The starting design is a nanobody that sits against a helix and the following loop near the C-terminus of its target, the HI0074 family nucleotidyltransferase substrate-binding subunit. Every structure and binding outcome described here comes from computation, not experiment.

Target sequence: MKDPKKYTKIELGFSKLSRALISLEDIVFKPVLEDRSNIDATIQRFEFTIELFWKLLRVILESKGVEVQYPKDVLREAFKGHLIDHEQEWLKMLLDRNITSHTYDEQLADKIYNNIRSYIPTLRSTFDKLNFLNHLPYV

Starting nanobody: EVQLVESGGGLVQPGGSLTLSCAASGFTISSNVMAWYRQAPGKKRELVAYILKDGTTDYMKSVKGRFTISRDNAKNSVYLQMNSLRAEDTAVYYCAAYSTRKGKQYWGQGTLVTVSS

Predicted structure:
């Protein structure tokens, strides 16, 4: 049985993550601007999206009786519980998020930007799966 | 008006095959997670298979390897190929669509599959 308080946290998490993912998707494939502002925006939106993702996974795991605190542990438990697939790609995403927090290095930023573009299918597919499974009809 | 209309159910012998079809109107399935559920007499409706927008699929354990869900976005239709049918597969099968962006679920009226000698 879901705890009513935890159910509200999960729904809020899906709502926030949905908006963040849409925002990231809206900018990630646009042509790079001369001032490079869309690269910086893409990286910032990615960082926020990854943070929301692992926090949502943590709340879902808590609702199943699995208590984990740190992002890597959350991702590993989520993979074991079949909430996510492609564990190594998810760990790469977490690494890239940790690296990009405050960088002036254009080569690193370009590399991370290109990586983010490759992650989009996994981010979208994982969100759609989790959202569908969390909203299974009660018949 | 949103509609999902299932067809292809019927009586089949154990070991036989059926293909279920689900025609959608009033919305495009390309924007939705599509799924098949089934409900046997006296039991809760259960998820049988689903297919995500990108084509990723999954199945309940008892049908994995025997059933295949697919979609044809051009025909706005979803299919369930059921092979090696067993008596336990007897149920009313329902097509469902779920919009993750809108949070809405749509259902068909169901099609009966009976597996019996």

Residues are numbered sequentially along each chain, not by an antibody scheme. The binder's Val33, Ala35, Leu47, Tyr50 and Tyr98 surround the target's Phe132, while framework residues Tyr37, Arg45 and Trp107 meet the target loop from Leu136 to Val139. On the polar side of the site, binder Lys53 forms a salt bridge with target Asp128, and binder Thr100 hydrogen-bonds to the same residue.

The first variant combines V33I in CDR1 and Y50R in CDR2, both at positions that rest on target Phe132. Predicted binding is reduced, and the variant cannot be placed reliably. A bulkier aliphatic group or a new charge may fit poorly beside the phenyl ring, but the two effects cannot be separated.

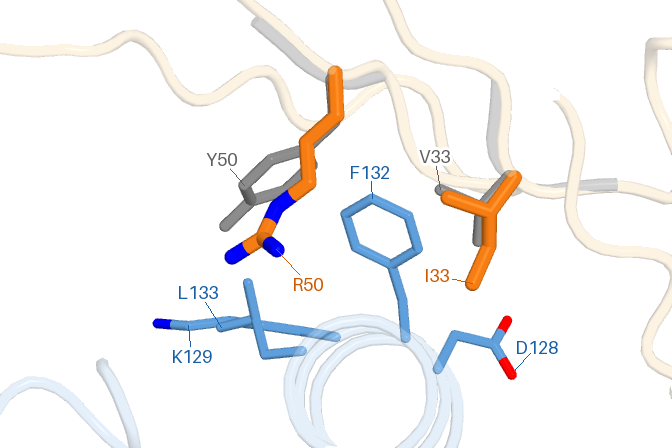
V33I and Y50R are overlaid on the earlier pose near target Asp128, Lys129, Phe132 and Leu133, with old side chains gray, new ones orange and target residues blue. These views use one predicted model apiece and draw its polar contacts as dashes; the text follows the consensus of the predictions, so the two can differ.

Y50A removes the ring that lies against target Phe132, and Q105R replaces a CDR3 glutamine that grazes target His135 and Pro137. The pair is predicted to destabilize the complex. No dependable pose emerges, though lost aromatic packing is a plausible cost.

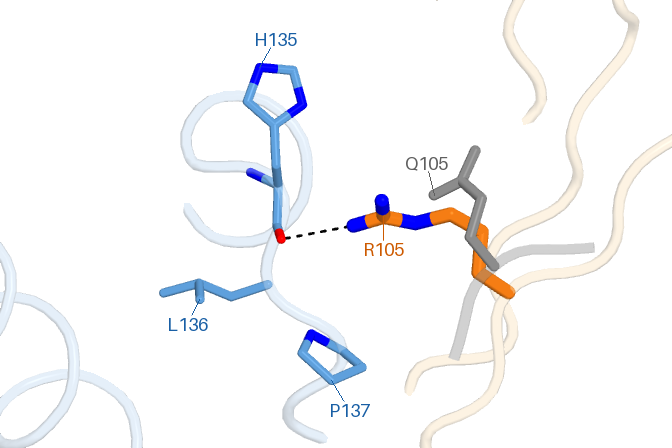
Q105R is shown beside target His135, Leu136 and Pro137.

R101K exchanges one positive side chain for another at a CDR3 position with no steady target contact. The change is predicted to be harmful and leaves the pose uncertain. The starting contacts do not explain why.

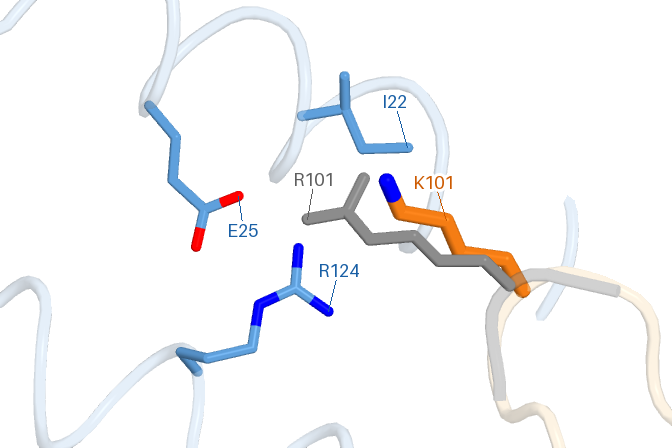
R101K is shown with target Ile22, Glu25 and Arg124.

K53R and D54H alter neighbors in CDR2. The lysine pairs with target Asp128 near the like charge of Arg124, and the aspartate hydrogen-bonds to target Ser125. The modelled interface improves, and both changes are carried forward. Arg53 keeps the salt bridge and also lies against target Arg124, while His54 makes no steady contact. Flat guanidinium groups can stack despite their shared charge, which may favor arginine here.

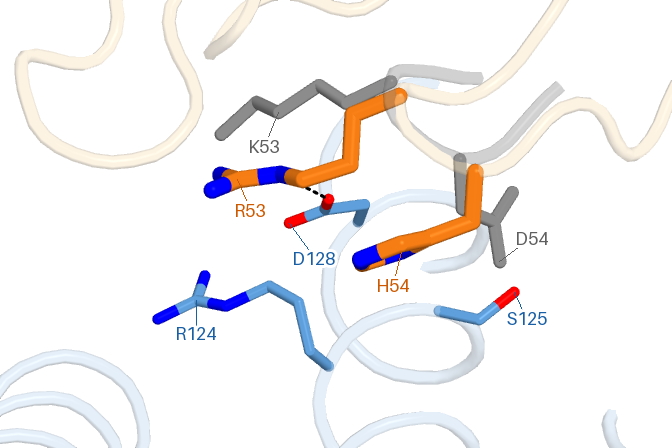
K53R and D54H face target Arg124, Ser125 and Asp128.

On this background, R53K replaces the arginine that touches target Arg124 and Asp128, and T100A removes the CDR3 hydroxyl bonded to Asp128. Predicted binding is sharply reduced, with no reliable pose. Both changes may loosen the hold on that aspartate, in proportions this variant cannot reveal.

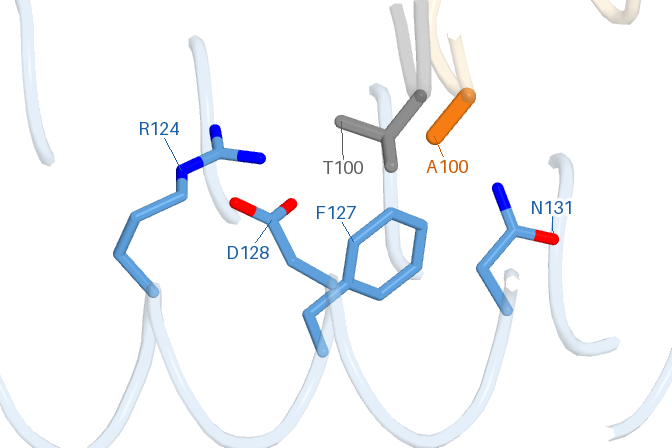
T100A is shown among target Arg124, Phe127, Asp128 and Asn131.

The next variant pairs L52E with Q105Y. The CDR2 leucine lies across target Ser125, Asp128 and Lys129, while the glutamine brushes target Phe132 and Pro137. The modelled interface deteriorates greatly, and its geometry is unresolved. One possible cause is repulsion between the new glutamate and target Asp128.

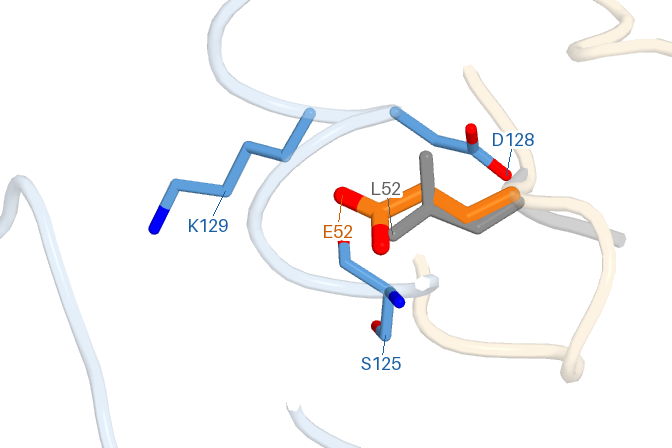
L52E is overlaid on the earlier pose beside target Ser125, Asp128 and Lys129.

T100R alone replaces the threonine that packs against and hydrogen-bonds to target Asp128. It is predicted to destabilize the complex severely. Arginine could in principle pair with aspartate, but no convincing pose results, perhaps because the side chain is too long for a position so close to the helix.

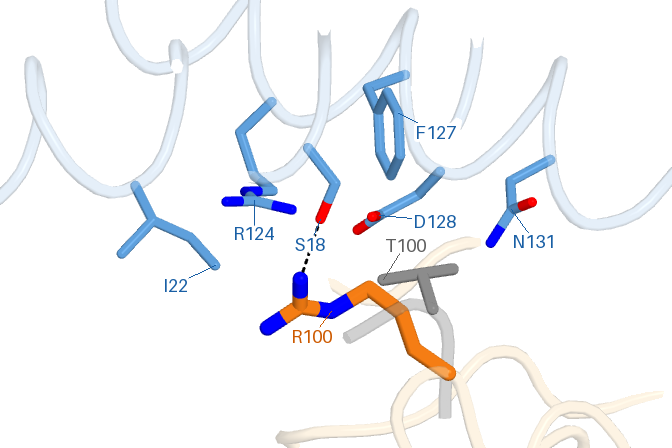
T100R is shown with target Ser18, Ile22, Arg124, Phe127, Asp128 and Asn131.

Y50F takes the hydroxyl from a ring now touching target Phe132 and Leu133, and T56A trims a CDR2 residue with no steady contact. Together they are predicted to be harmful, and the placement is uncertain. Since the ring survives, its contacts offer no clear explanation.

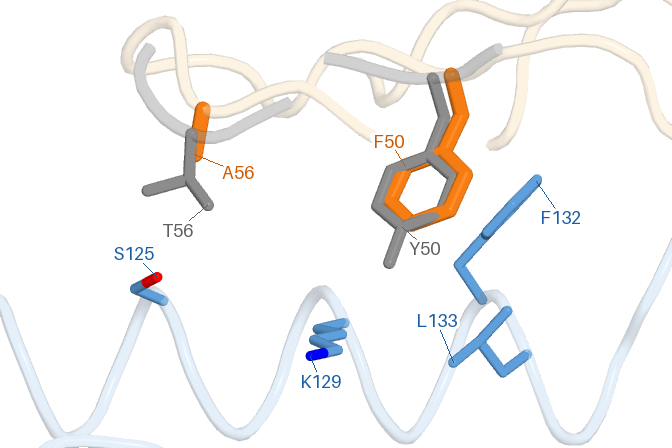
Y50F and T56A appear near target Ser125, Lys129, Phe132 and Leu133.

R53K by itself exchanges the side chain that meets target Arg124 and Asp128, leaving binder His54 in place. Predicted binding is greatly reduced, and no firm pose remains. This isolates the value of arginine in this background, probably because its broad guanidinium can engage both target residues.

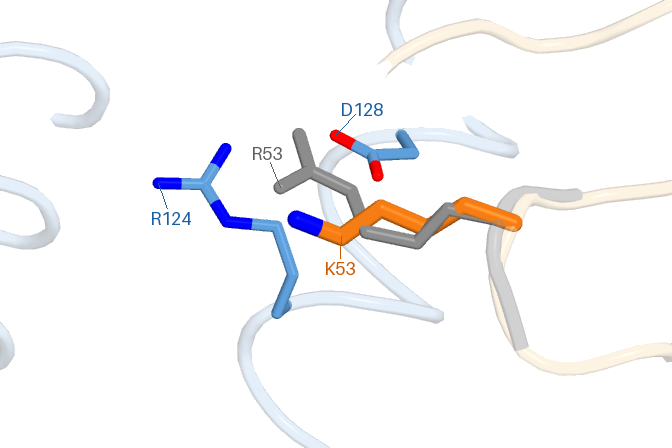
R53K is shown opposite target Arg124 and Asp128.

G103F adds an aromatic ring to CDR3, where glycine has no steady target contact. The change is predicted to stabilize the complex greatly and joins the best design so far. Phe103 reaches target Phe14, Ser15 and Ser18 on one helix, and Phe127 and Asn131 on another. The gain likely comes from burying surface that glycine leaves uncovered.

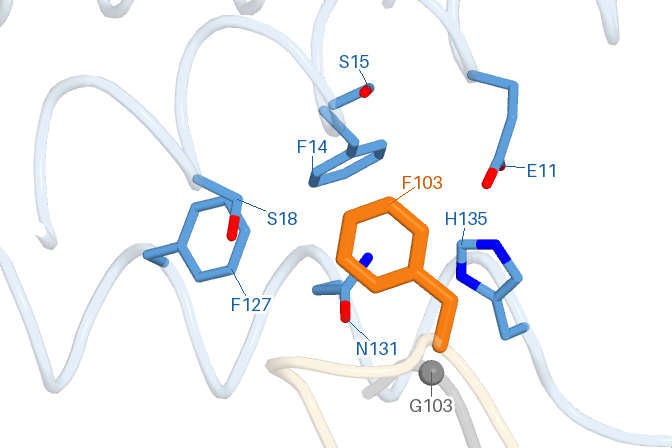
G103F is shown with target Glu11, Phe14, Ser15, Ser18, Phe127, Asn131 and His135.

T100I and R101L come next. Binder Thr100 now nestles against target Phe127, Asp128 and Asn131, still hydrogen-bonded to Asp128, and binder Arg101 rests on target Ile22. The modelled interface deteriorates markedly. Ile100 keeps the same neighbors and makes a backbone hydrogen bond with target Asn131, but loses the bond to Asp128. Leu101 only skims target Ile22, and binder Phe103 loses touch with target Ser18 and Phe127. Both the missing hydroxyl and a shifted loop may contribute.

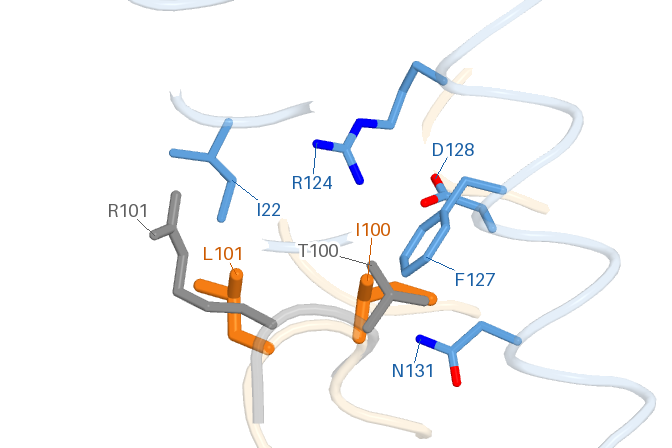
T100I and R101L appear with target Ile22, Arg124, Phe127, Asp128 and Asn131.

T100R is made again, now with Phe103 present and the threonine set among target Phe127, Asp128 and Asn131. It is predicted to be very harmful, and the binder has no settled placement. The added ring apparently does not compensate for a long side chain here.

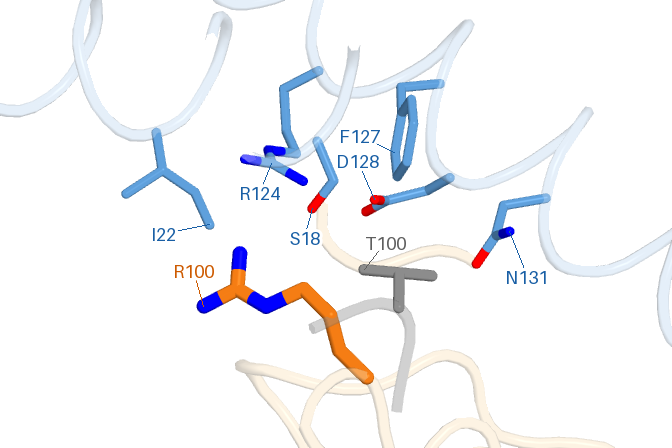
T100R is overlaid on the earlier pose among target Ser18, Ile22, Arg124, Phe127, Asp128 and Asn131.

H54D replaces a histidine that grazes target Arg124, and K102S shortens a CDR3 lysine with no steady contact. Predicted binding is improved, and both changes are kept. Asp54 regains its hydrogen bond to target Ser125. Binder Gln105 takes over from Tyr98 in hydrogen-bonding to target His135, while Phe103 slips off target Phe14 and Phe127. The restored bond and a lower positive charge near target Arg124 may both help, though neither change is tested alone.

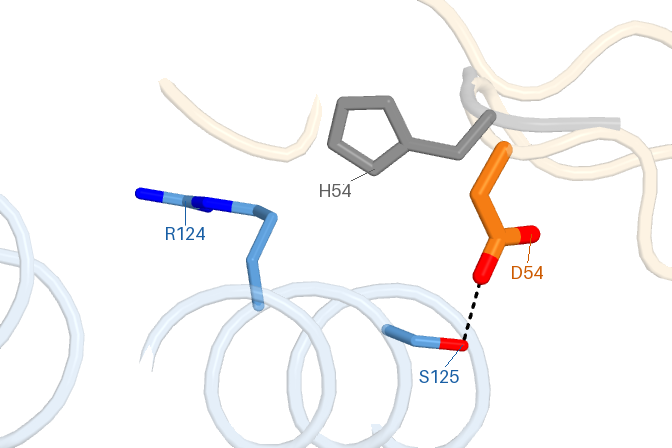
H54D is shown beside target Arg124 and Ser125.

T100Q puts a longer polar side chain where threonine touches target Phe127, Asp128 and Asn131. This is predicted to destabilize the complex strongly. Gln100 still contacts target Asp128, but its hydrogen bond goes to the backbone. Binder Leu47 gains contact with target Leu136, while Arg101 leaves target Ile22 and Gln105 loses its bond to target His135. Polarity alone seems insufficient, perhaps because the extra length displaces CDR3.

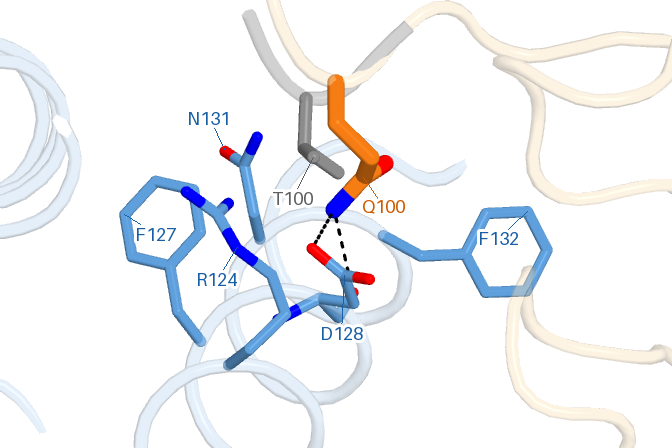
T100Q is shown among target Arg124, Phe127, Asp128, Asn131 and Phe132.

L52N and T56E alter a leucine lying against target Asp128 and Lys129 and a threonine that just reaches target Ser125. Predicted binding is much reduced, without a trustworthy pose. Asparagine may pack less well on the hydrocarbon stem of the target lysine, although the added glutamate could also matter.

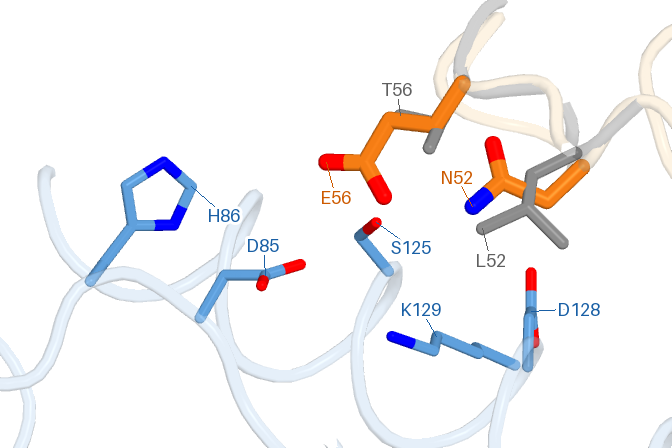
L52N and T56E are overlaid on the earlier pose near target Asp85, His86, Ser125, Asp128 and Lys129.

L52Y alone enlarges the same leucine beside target Asp128 and Lys129. The modelled interface deteriorates severely, and the new contacts cannot be assigned. A rigid aromatic ring may be too large for this spot on the helix.

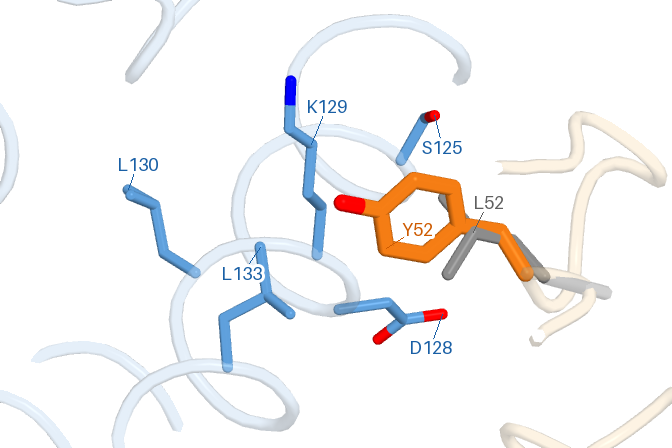
L52Y is overlaid on the earlier pose with target Ser125, Asp128, Lys129, Leu130 and Leu133.

The best design overall differs from the start by K53R, K102S and G103F. Its interface is modelled with confidence, and its predicted binding is greatly improved over that of the starting design.

Final nanobody: EVQLVESGGGLVQPGGSLTLSCAASGFTISSNVMAWYRQAPGKKRELVAYILRDGTTDYMKSVKGRFTISRDNAKNSVYLQMNSLRAEDTAVYYCAAYSTRSFKQYWGQGTLVTVSS

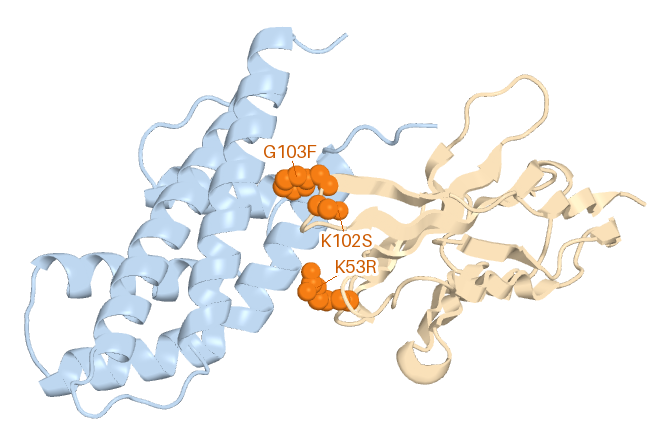
The final complex is shown with the target pale blue, the binder pale orange and the side chains that differ from the start as orange spheres.

Against this target, the predictions favor a nonpolar cradle for target Phe132, built from binder Val33, Ala35, Leu47, Tyr50 and Tyr98, together with a phenylalanine at binder position 103 that spans the two helices. Around target Asp128, they favor arginine at binder position 53, a compact hydroxyl-bearing threonine at 100 and a medium-sized aliphatic leucine at 52. Supporting contacts run from binder Asp54, Arg101 and Gln105 to target Ser125, Ile22 and His135, respectively.

The clearest things to avoid in the binder are longer side chains at 100, tyrosine at 52, and lysine in place of arginine at 53 or 101. Replacing Tyr50, making position 52 polar and removing the hydroxyl of Thr100 are also disfavored in the predictions, though that evidence comes only from paired changes.